The target is the enamine deaminase RidA from Hyphomicrobiales.

Target sequence: MPGIKGTGIAAAFSDAVRVDHADHFVLYISGKLATDEDGNIVGRTMAEQAERALQNIKEILEQQGAGMQHIVRTLIFVTQIDAQSLREIHEVRARFFKDGRFPASTLVRTSQLVRDGGLIEIEAEAVVPR

Starting minibinder, the first parent: MDIMTAQFQKEGVFVDLIRFDDGSFLVFAFKADGTIKPSEHRPKDEARARRIFNAIAENVENGNSDFDVES

Here is the predicted structure of the unmutated complex.
Amino acid sequence: MPGIKGTGIAAAFSDAVRVDHADHFVLYISGKLATDEDGNIVGRTMAEQAERALQNIKEILEQQGAGMQHIVRTLIFVTQIDAQSLREIHEVRARFFKDGRFPASTLVRTSQLVRDGGLIEIEAEAVVPR
Amino acid sequence: MDIMTAQFQKEGVFVDLIRFDDGSFLVFAFKADGTIKPSEHRPKDEARARRIFNAIAENVENGNSDFDVES
Repeated sequence: MPGIKGTGIAAAFSDAVRVDHADHFVLYISGKLATDEDGNIVGRTMAEQAERALQNIKEILEQQGAGMQHIVRTLIFVTQIDAQSLREIHEVRARFFKDGRFPASTLVRTSQLVRDGGLIEIEAEAVVPR
Repeated sequence: MDIMTAQFQKEGVFVDLIRFDDGSFLVFAFKADGTIKPSEHRPKDEARARRIFNAIAENVENGNSDFDVES
């Protein structure tokens, strides 16, 4: 699982840790920013970055045979909380979490994220039946 | 810190309770399909914020997306 590109630290942390149980497994997905394959932030708005961050999470899930429906918890770090940023985040979440079942969520403002220009970072936990 | 201290969500409707670092509050209600105008309530204390949050969330749980619970 790839780490954050461009840090000069080879896999100081992984994209996810898998823990196996008898009839399911759990994925603990590290915080994802709106990064491209080179680790650069793409998207200028909260909505654009939320979409890319969730897409990056979705790809990690798919590598493990899982999907967005398996996410049970998210922790969301943002650089701004107001009505506009909340609307942008929720519009994107509604597209990624269908069937009316959304993960338990925490949303917190932080002054900055690890990447220049990053507006949002999303950690996720998933429970996947085998 | 600015933090969401409660959230309710059902079928594309989101109701957020935010506590800001300056001690102020926001109860934000939003429906993602755009059919209802988002609401913002800025009550003066947490007890009022939770009452508004709970009232909107109960309406949504019961199939009523009426975000204007103190009109």

Nothing was measured experimentally; all structures and binding effects are computational predictions.

## Mutant 1

Following F30->V, A32->K and E40->S, the target was predicted to be bound far worse than by the parent. Binder F30, on strand 3, had rested against the target's helical R87, H90 and E91, while E40 met target A83 and loop residue A32 made little contact. The mutant could not be placed reliably. Valine may have covered too little of the helix, but no change was tested alone.

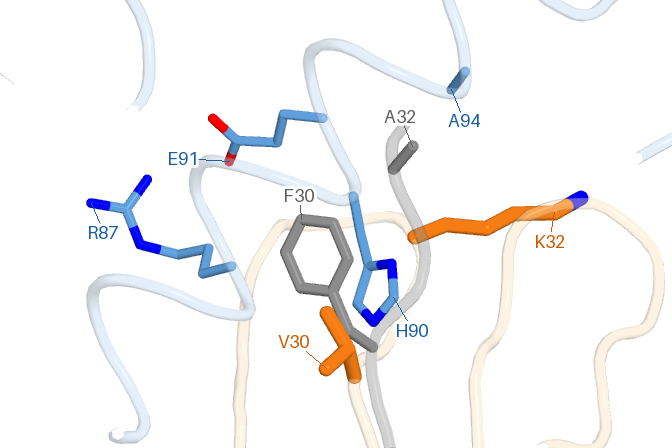
F30->V and A32->K beside target R87, H90, E91 and A94, with old side chains gray, new ones orange and target residues blue. Each close-up shows one of several predicted models, with close polar atoms joined by dashes; a bond that most other predictions lack is treated as absent in the text.

## Mutant 2

D2->W with Q7->H: a far worse predicted binder. Binder D2 had held target R109 through a backbone hydrogen bond, packing and a salt bridge, whereas Q7, on strand 1, only grazed the target. No dependable complex emerged. Tryptophan cannot form a salt bridge, making the lost charge a plausible cause.

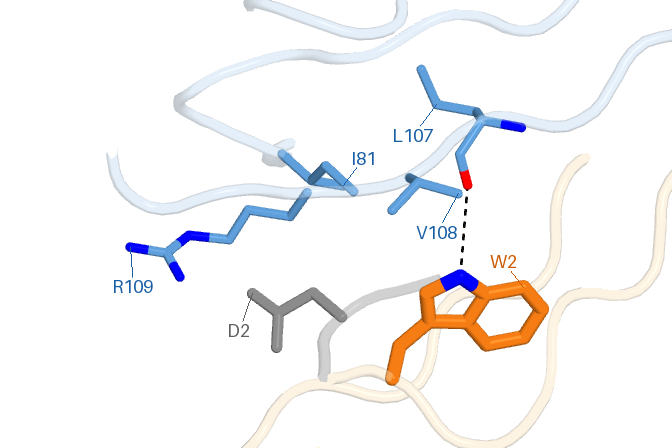
D2->W beside target I81, L107, V108 and R109.

## Mutant 3

When Q9->L, E11->H and F28->L were made, predicted recognition of the target deteriorated sharply. Binder Q9 had hydrogen-bonded to target R93 and the P103 backbone and packed against F102; leucine merely brushed P103. On strand 3, L28 kept target L86 and R87 but lost A83, while loop residue H11 made no lasting contact. New contacts from binder P38 and E40 to target R87 apparently did not compensate.

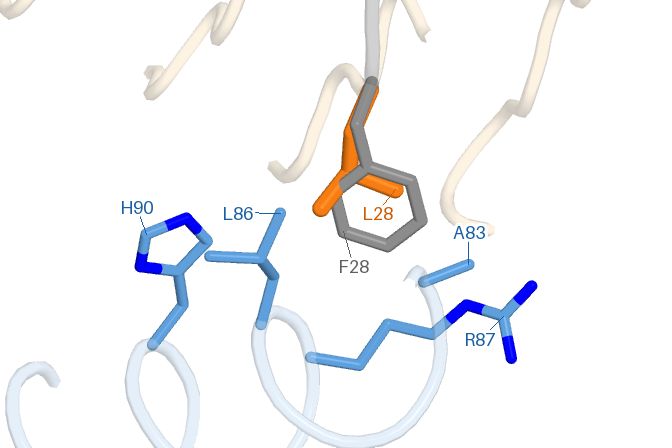
F28->L beside target A83, L86, R87 and H90.

## Mutant 4

With Q7->L and F30->R introduced, the computed verdict for binding was severe impairment. The binder had no convincing placement. Its Q7 had contributed little contact, but arginine at position 30 replaced an aromatic ring with a positive charge near target R87, which may have repelled it.

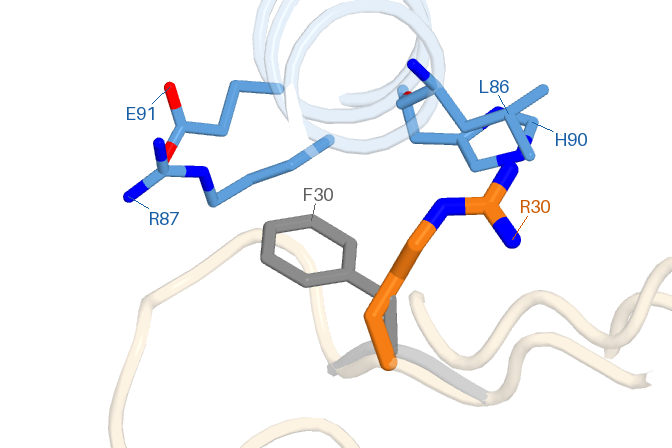
F30->R, overlaid on the parent's pose, beside target L86, R87, H90 and E91.

## Mutant 5

The binder with F14->H, I18->L and F28->Y was a far weaker predicted hit than the parent. On strand 2, F14 had covered target H90, A94 and F102, and I18 had met target I81 and L86. Binder F28 had also rested on L86. The mutant's position was uncertain, but more polar rings and a differently branched side chain may have suited these largely nonpolar surfaces poorly.

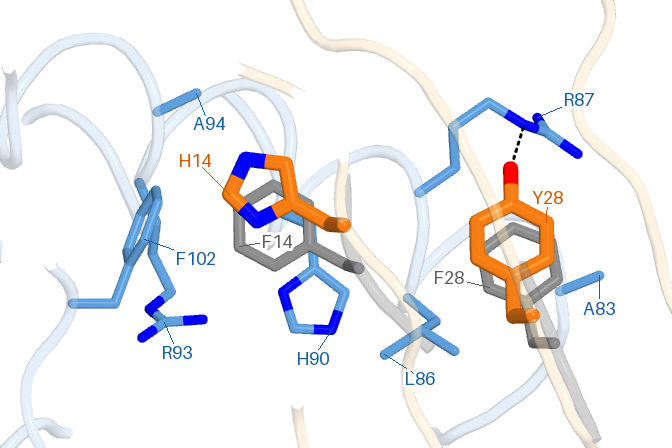
F28->Y and F14->H beside target A83, L86, R87, H90, A94 and F102.

## Mutant 6

Following M4->F and E11->W, modelled binding was far worse than the parent's. Binder M4, on strand 1, had packed against target L107 and hydrogen-bonded to its backbone. Neither new ring found a steady partner, and the binder also lost D2's backbone bond to target R109 and I3's packing against target V108. This suggested that the pairing between binder and target strands had come apart.

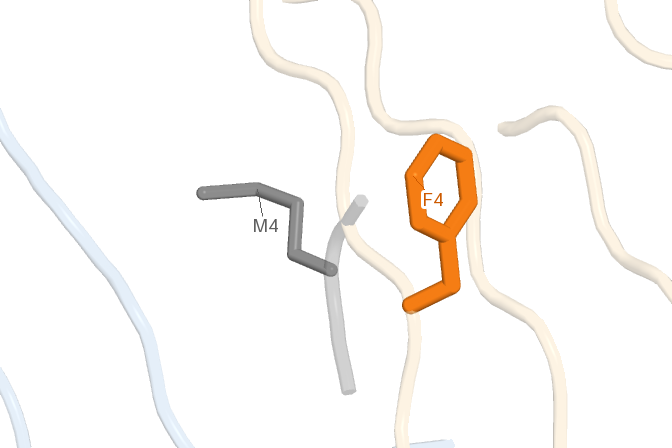
M4->F, with the parent overlaid on the new pose and no target residue near enough to draw.

## Mutant 7

D2->Y with E11->Q: a worse predicted binder. Tyrosine gave up the hold on target R109, and glutamine made no stable contact. Binder I3 and M4 also left target V108 and L107, although M1 and Q7 found new contacts. As in mutant 2, an aromatic ring seemed a poor substitute for the aspartate.

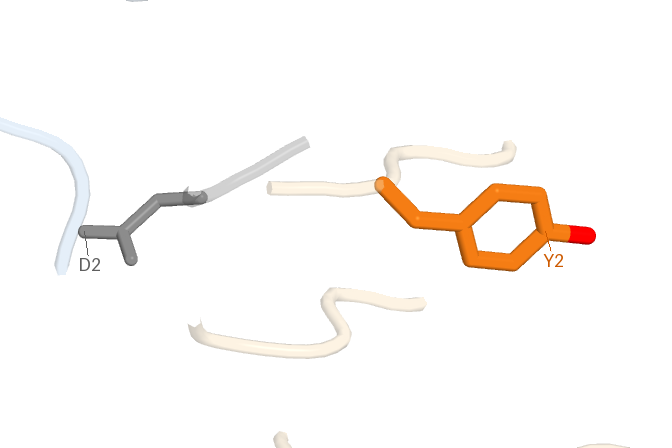
D2->Y, with the parent overlaid on the new pose and no target residue within drawing range.

## Mutant 8

When E11->D was made, predicted recognition continued essentially unaltered. The loop glutamate had only skimmed target G100 and F102, so shortening it probably sacrificed little. The starting design remained the parent.

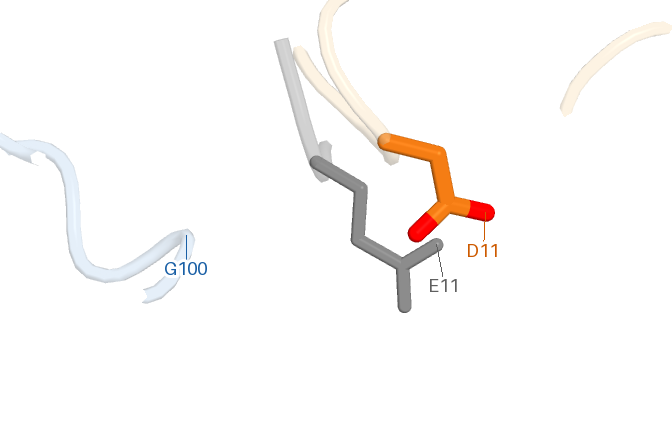
E11->D beside target G100.

## Mutant 9

With Q9->I and F30->I introduced, the computed verdict was improvement. Binder I9 still packed against target F102, without glutamine's hydrogen bonds, and I30 kept target R87 and H90 but not E91. These losses did not explain the gain, although isoleucine is cheaper to withdraw from water than glutamine. Both changes were carried forward.

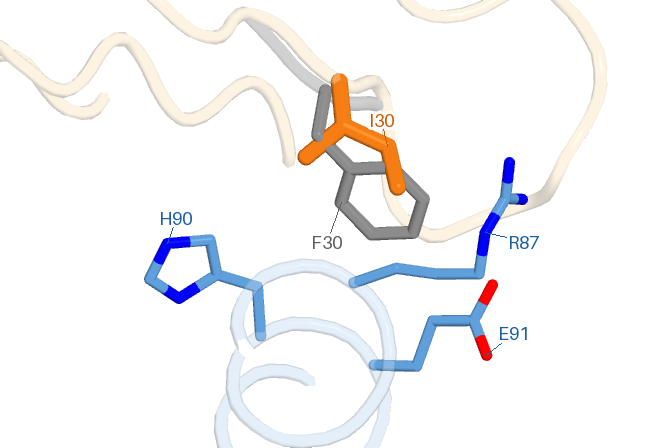
F30->I beside target R87, H90 and E91.

## Mutant 10

The binder with A32->H and P38->W was a much weaker predicted hit than its parent. Both loop positions had scarcely reached the target. Now H32 packed against target H90 and E91, and W38 against target A83, which binder E40 no longer touched. The bulkier residues may have fitted awkwardly, but the contacts offered no clear explanation.

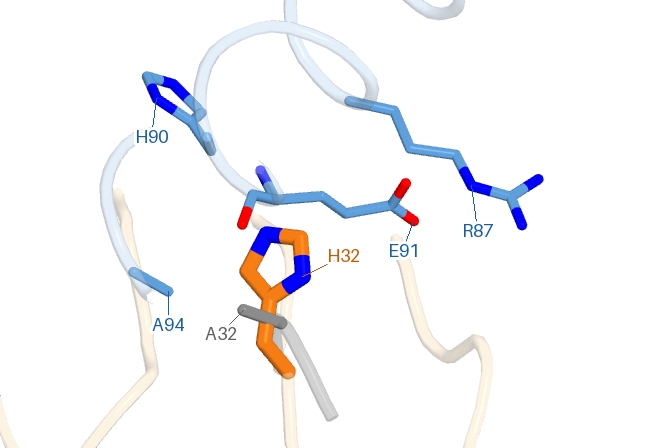
A32->H beside target R87, H90, E91 and A94.

## Mutant 11

Following A32->V, the target was predicted to be bound better than by the parent. Valine packed against target H90 and E91, which alanine had hardly reached, suggesting that a modest nonpolar extension suited this helix surface. Elsewhere, binder E11 gained a backbone hydrogen bond to target D99, though their negative charges came close. Binder F20 lost target I81, and I30 lost target H90. This mutant became the parent.

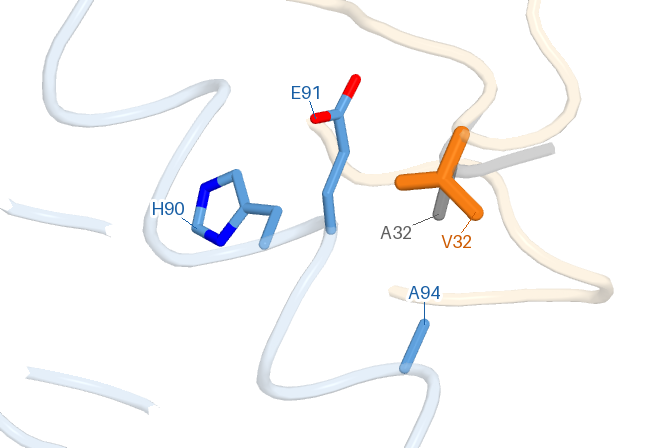
A32->V beside target H90, E91 and A94.

## Mutant 12

I3->L, I9->P and I30->K: a far worse predicted binder. The isoleucines had contacted target V108, F102 and R87, respectively, and no reliable arrangement was found without them. Proline, lacking a backbone NH, may have disturbed strand 1, while lysine may have been repelled by target R87.

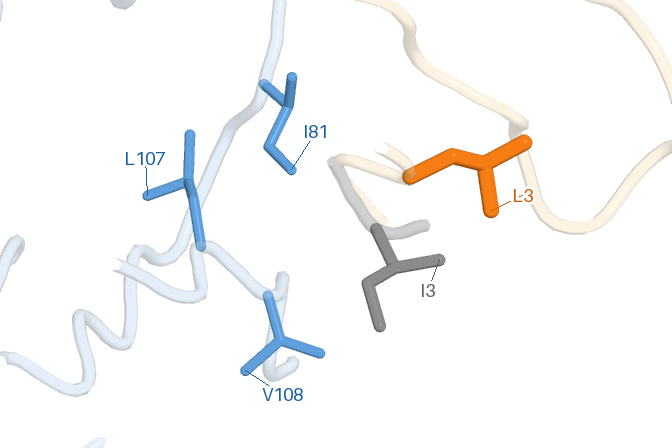
I3->L, overlaid on the parent's pose, beside target I81, L107 and V108.

## Mutant 13

When I3->M, Q7->E and N64->D were made, predicted recognition improved. Binder E7 formed a salt bridge with target R93, which the similarly sized but neutral glutamine had only grazed. Methionine preserved the packing against target V108, and loop residue 64 had no steady contact before or after. The charge pair was the likeliest contributor, though it was not isolated. All three changes entered the parent.

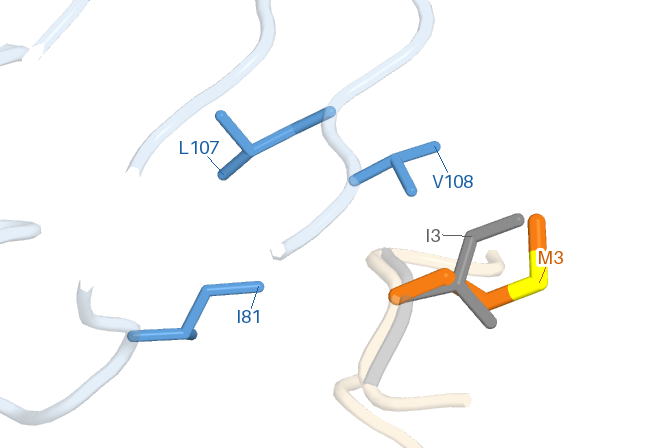
I3->M beside target I81, L107 and V108.

## Mutant 14

With E7->S, E11->D and V32->K introduced, the computed verdict was impairment. Short, neutral serine lost the salt bridge to target R93, aspartate lost the hydrogen bond to target D99, and lysine lay against target A94 instead of H90 and E91. Any of these could have mattered, since E11->D had been tolerated only before the D99 contact existed.

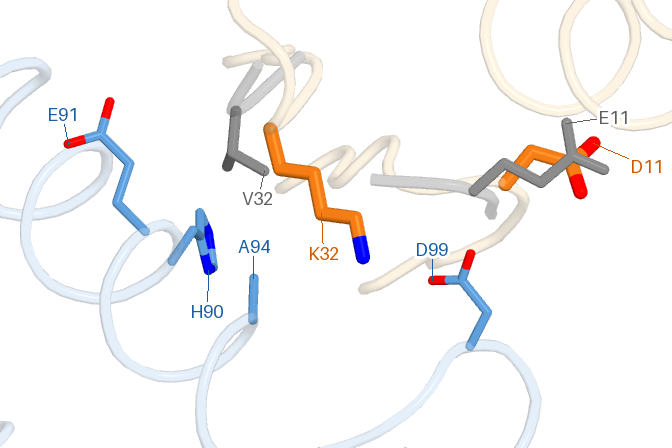
V32->K and E11->D beside target H90, E91, A94 and D99.

## Mutant 15

The binder with F14->I and I30->Y was a far weaker predicted hit than the parent. Its I14 retained target H90 and F102 but lost A94, while Y30 spread from target R87 onto H90 and E91. Despite added packing elsewhere, binder E11 lost its bond to target D99, and D16 its packing against target H90. A ring at position 30 apparently could not replace one at 14.

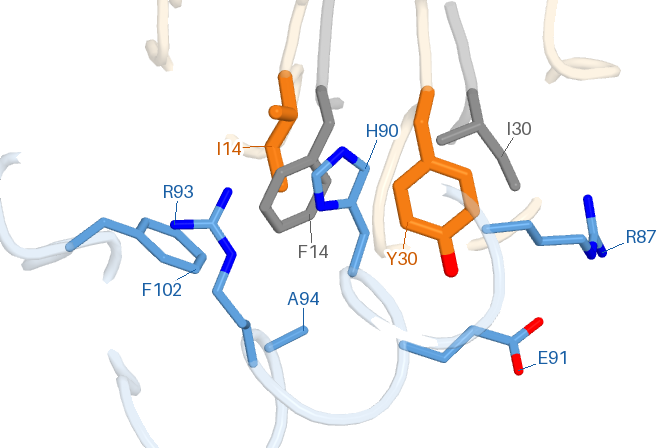
F14->I and I30->Y beside target R87, H90, E91, A94 and F102.

## Mutant 16

Following F14->A and V32->A, modelled binding was far worse than the parent's. Binder A14 reached only target H90, and A32 had no lasting contact. The binder shifted, gaining a salt bridge from D21 to target R109 but losing its bond to target D99. The methyl groups were probably too small to maintain the original packing.

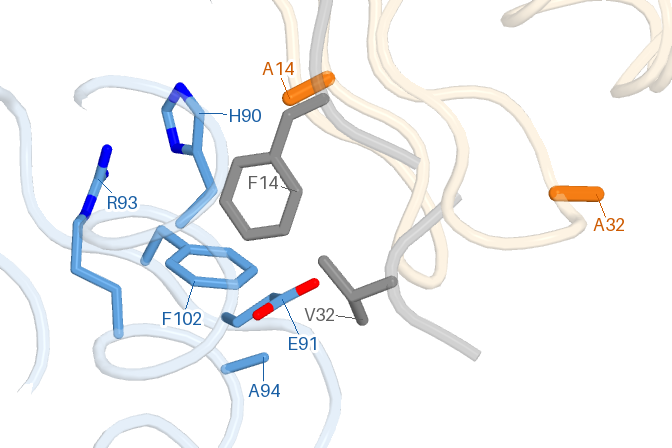
F14->A and V32->A beside target H90, E91, R93, A94 and F102.

## Mutant 17

E11->R, F28->L and E40->A: a far worse predicted binder. Arginine might have complemented target D99, but no trustworthy complex was obtained. Binder F28 and E40, the latter on strand 4, had both rested against target A83, so shrinking them may have loosened that end of the interface.

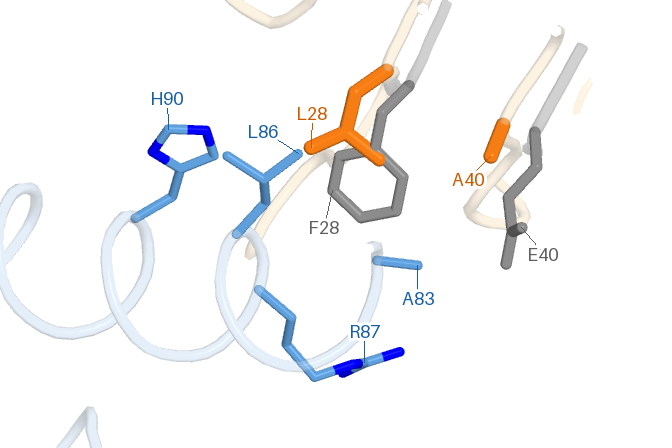
F28->L and E40->A, overlaid on the parent's pose, beside target A83, L86, R87 and H90.

## The final design

Mutant 13 was the best overall, carrying I3->M, Q7->E, Q9->I, F30->I, A32->V and N64->D. It was predicted to bind far better than the start, with a confidently modelled interface.

Final sequence: MDMMTAEFIKEGVFVDLIRFDDGSFLVFAIKVDGTIKPSEHRPKDEARARRIFNAIAENVENGDSDFDVES

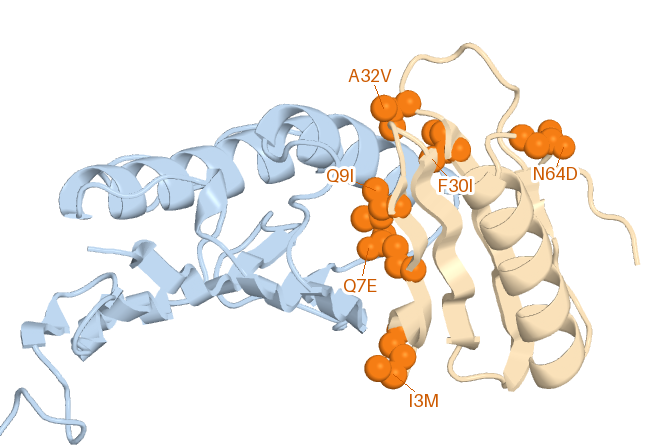
The final complex, with the target pale blue, the binder pale orange and side chains that differ from the start as orange spheres.

Along the target's L107 to R109 strand, the predictions favored backbone pairing through binder positions 2 and 4, with aspartate at 2 and nonaromatic, nonpolar side chains at 3 and 4. Over the target's helical face and nearby loops, they favored phenylalanine at binder positions 14 and 28, isoleucine at 9, 18 and 30, and valine at 32, the only gain traced to a single change. Acidic binder residues complemented this packing, with E7 pairing with target R93 and D16 hydrogen-bonding to target H90.

The predictions disfavored mutants with aromatic rings at binder positions 2 or 4, proline at 9, smaller or more polar residues at 14 or 28, positive charge at 30, or large residues at 32 and 38. Each of these cautions was inferred from changes made in combination.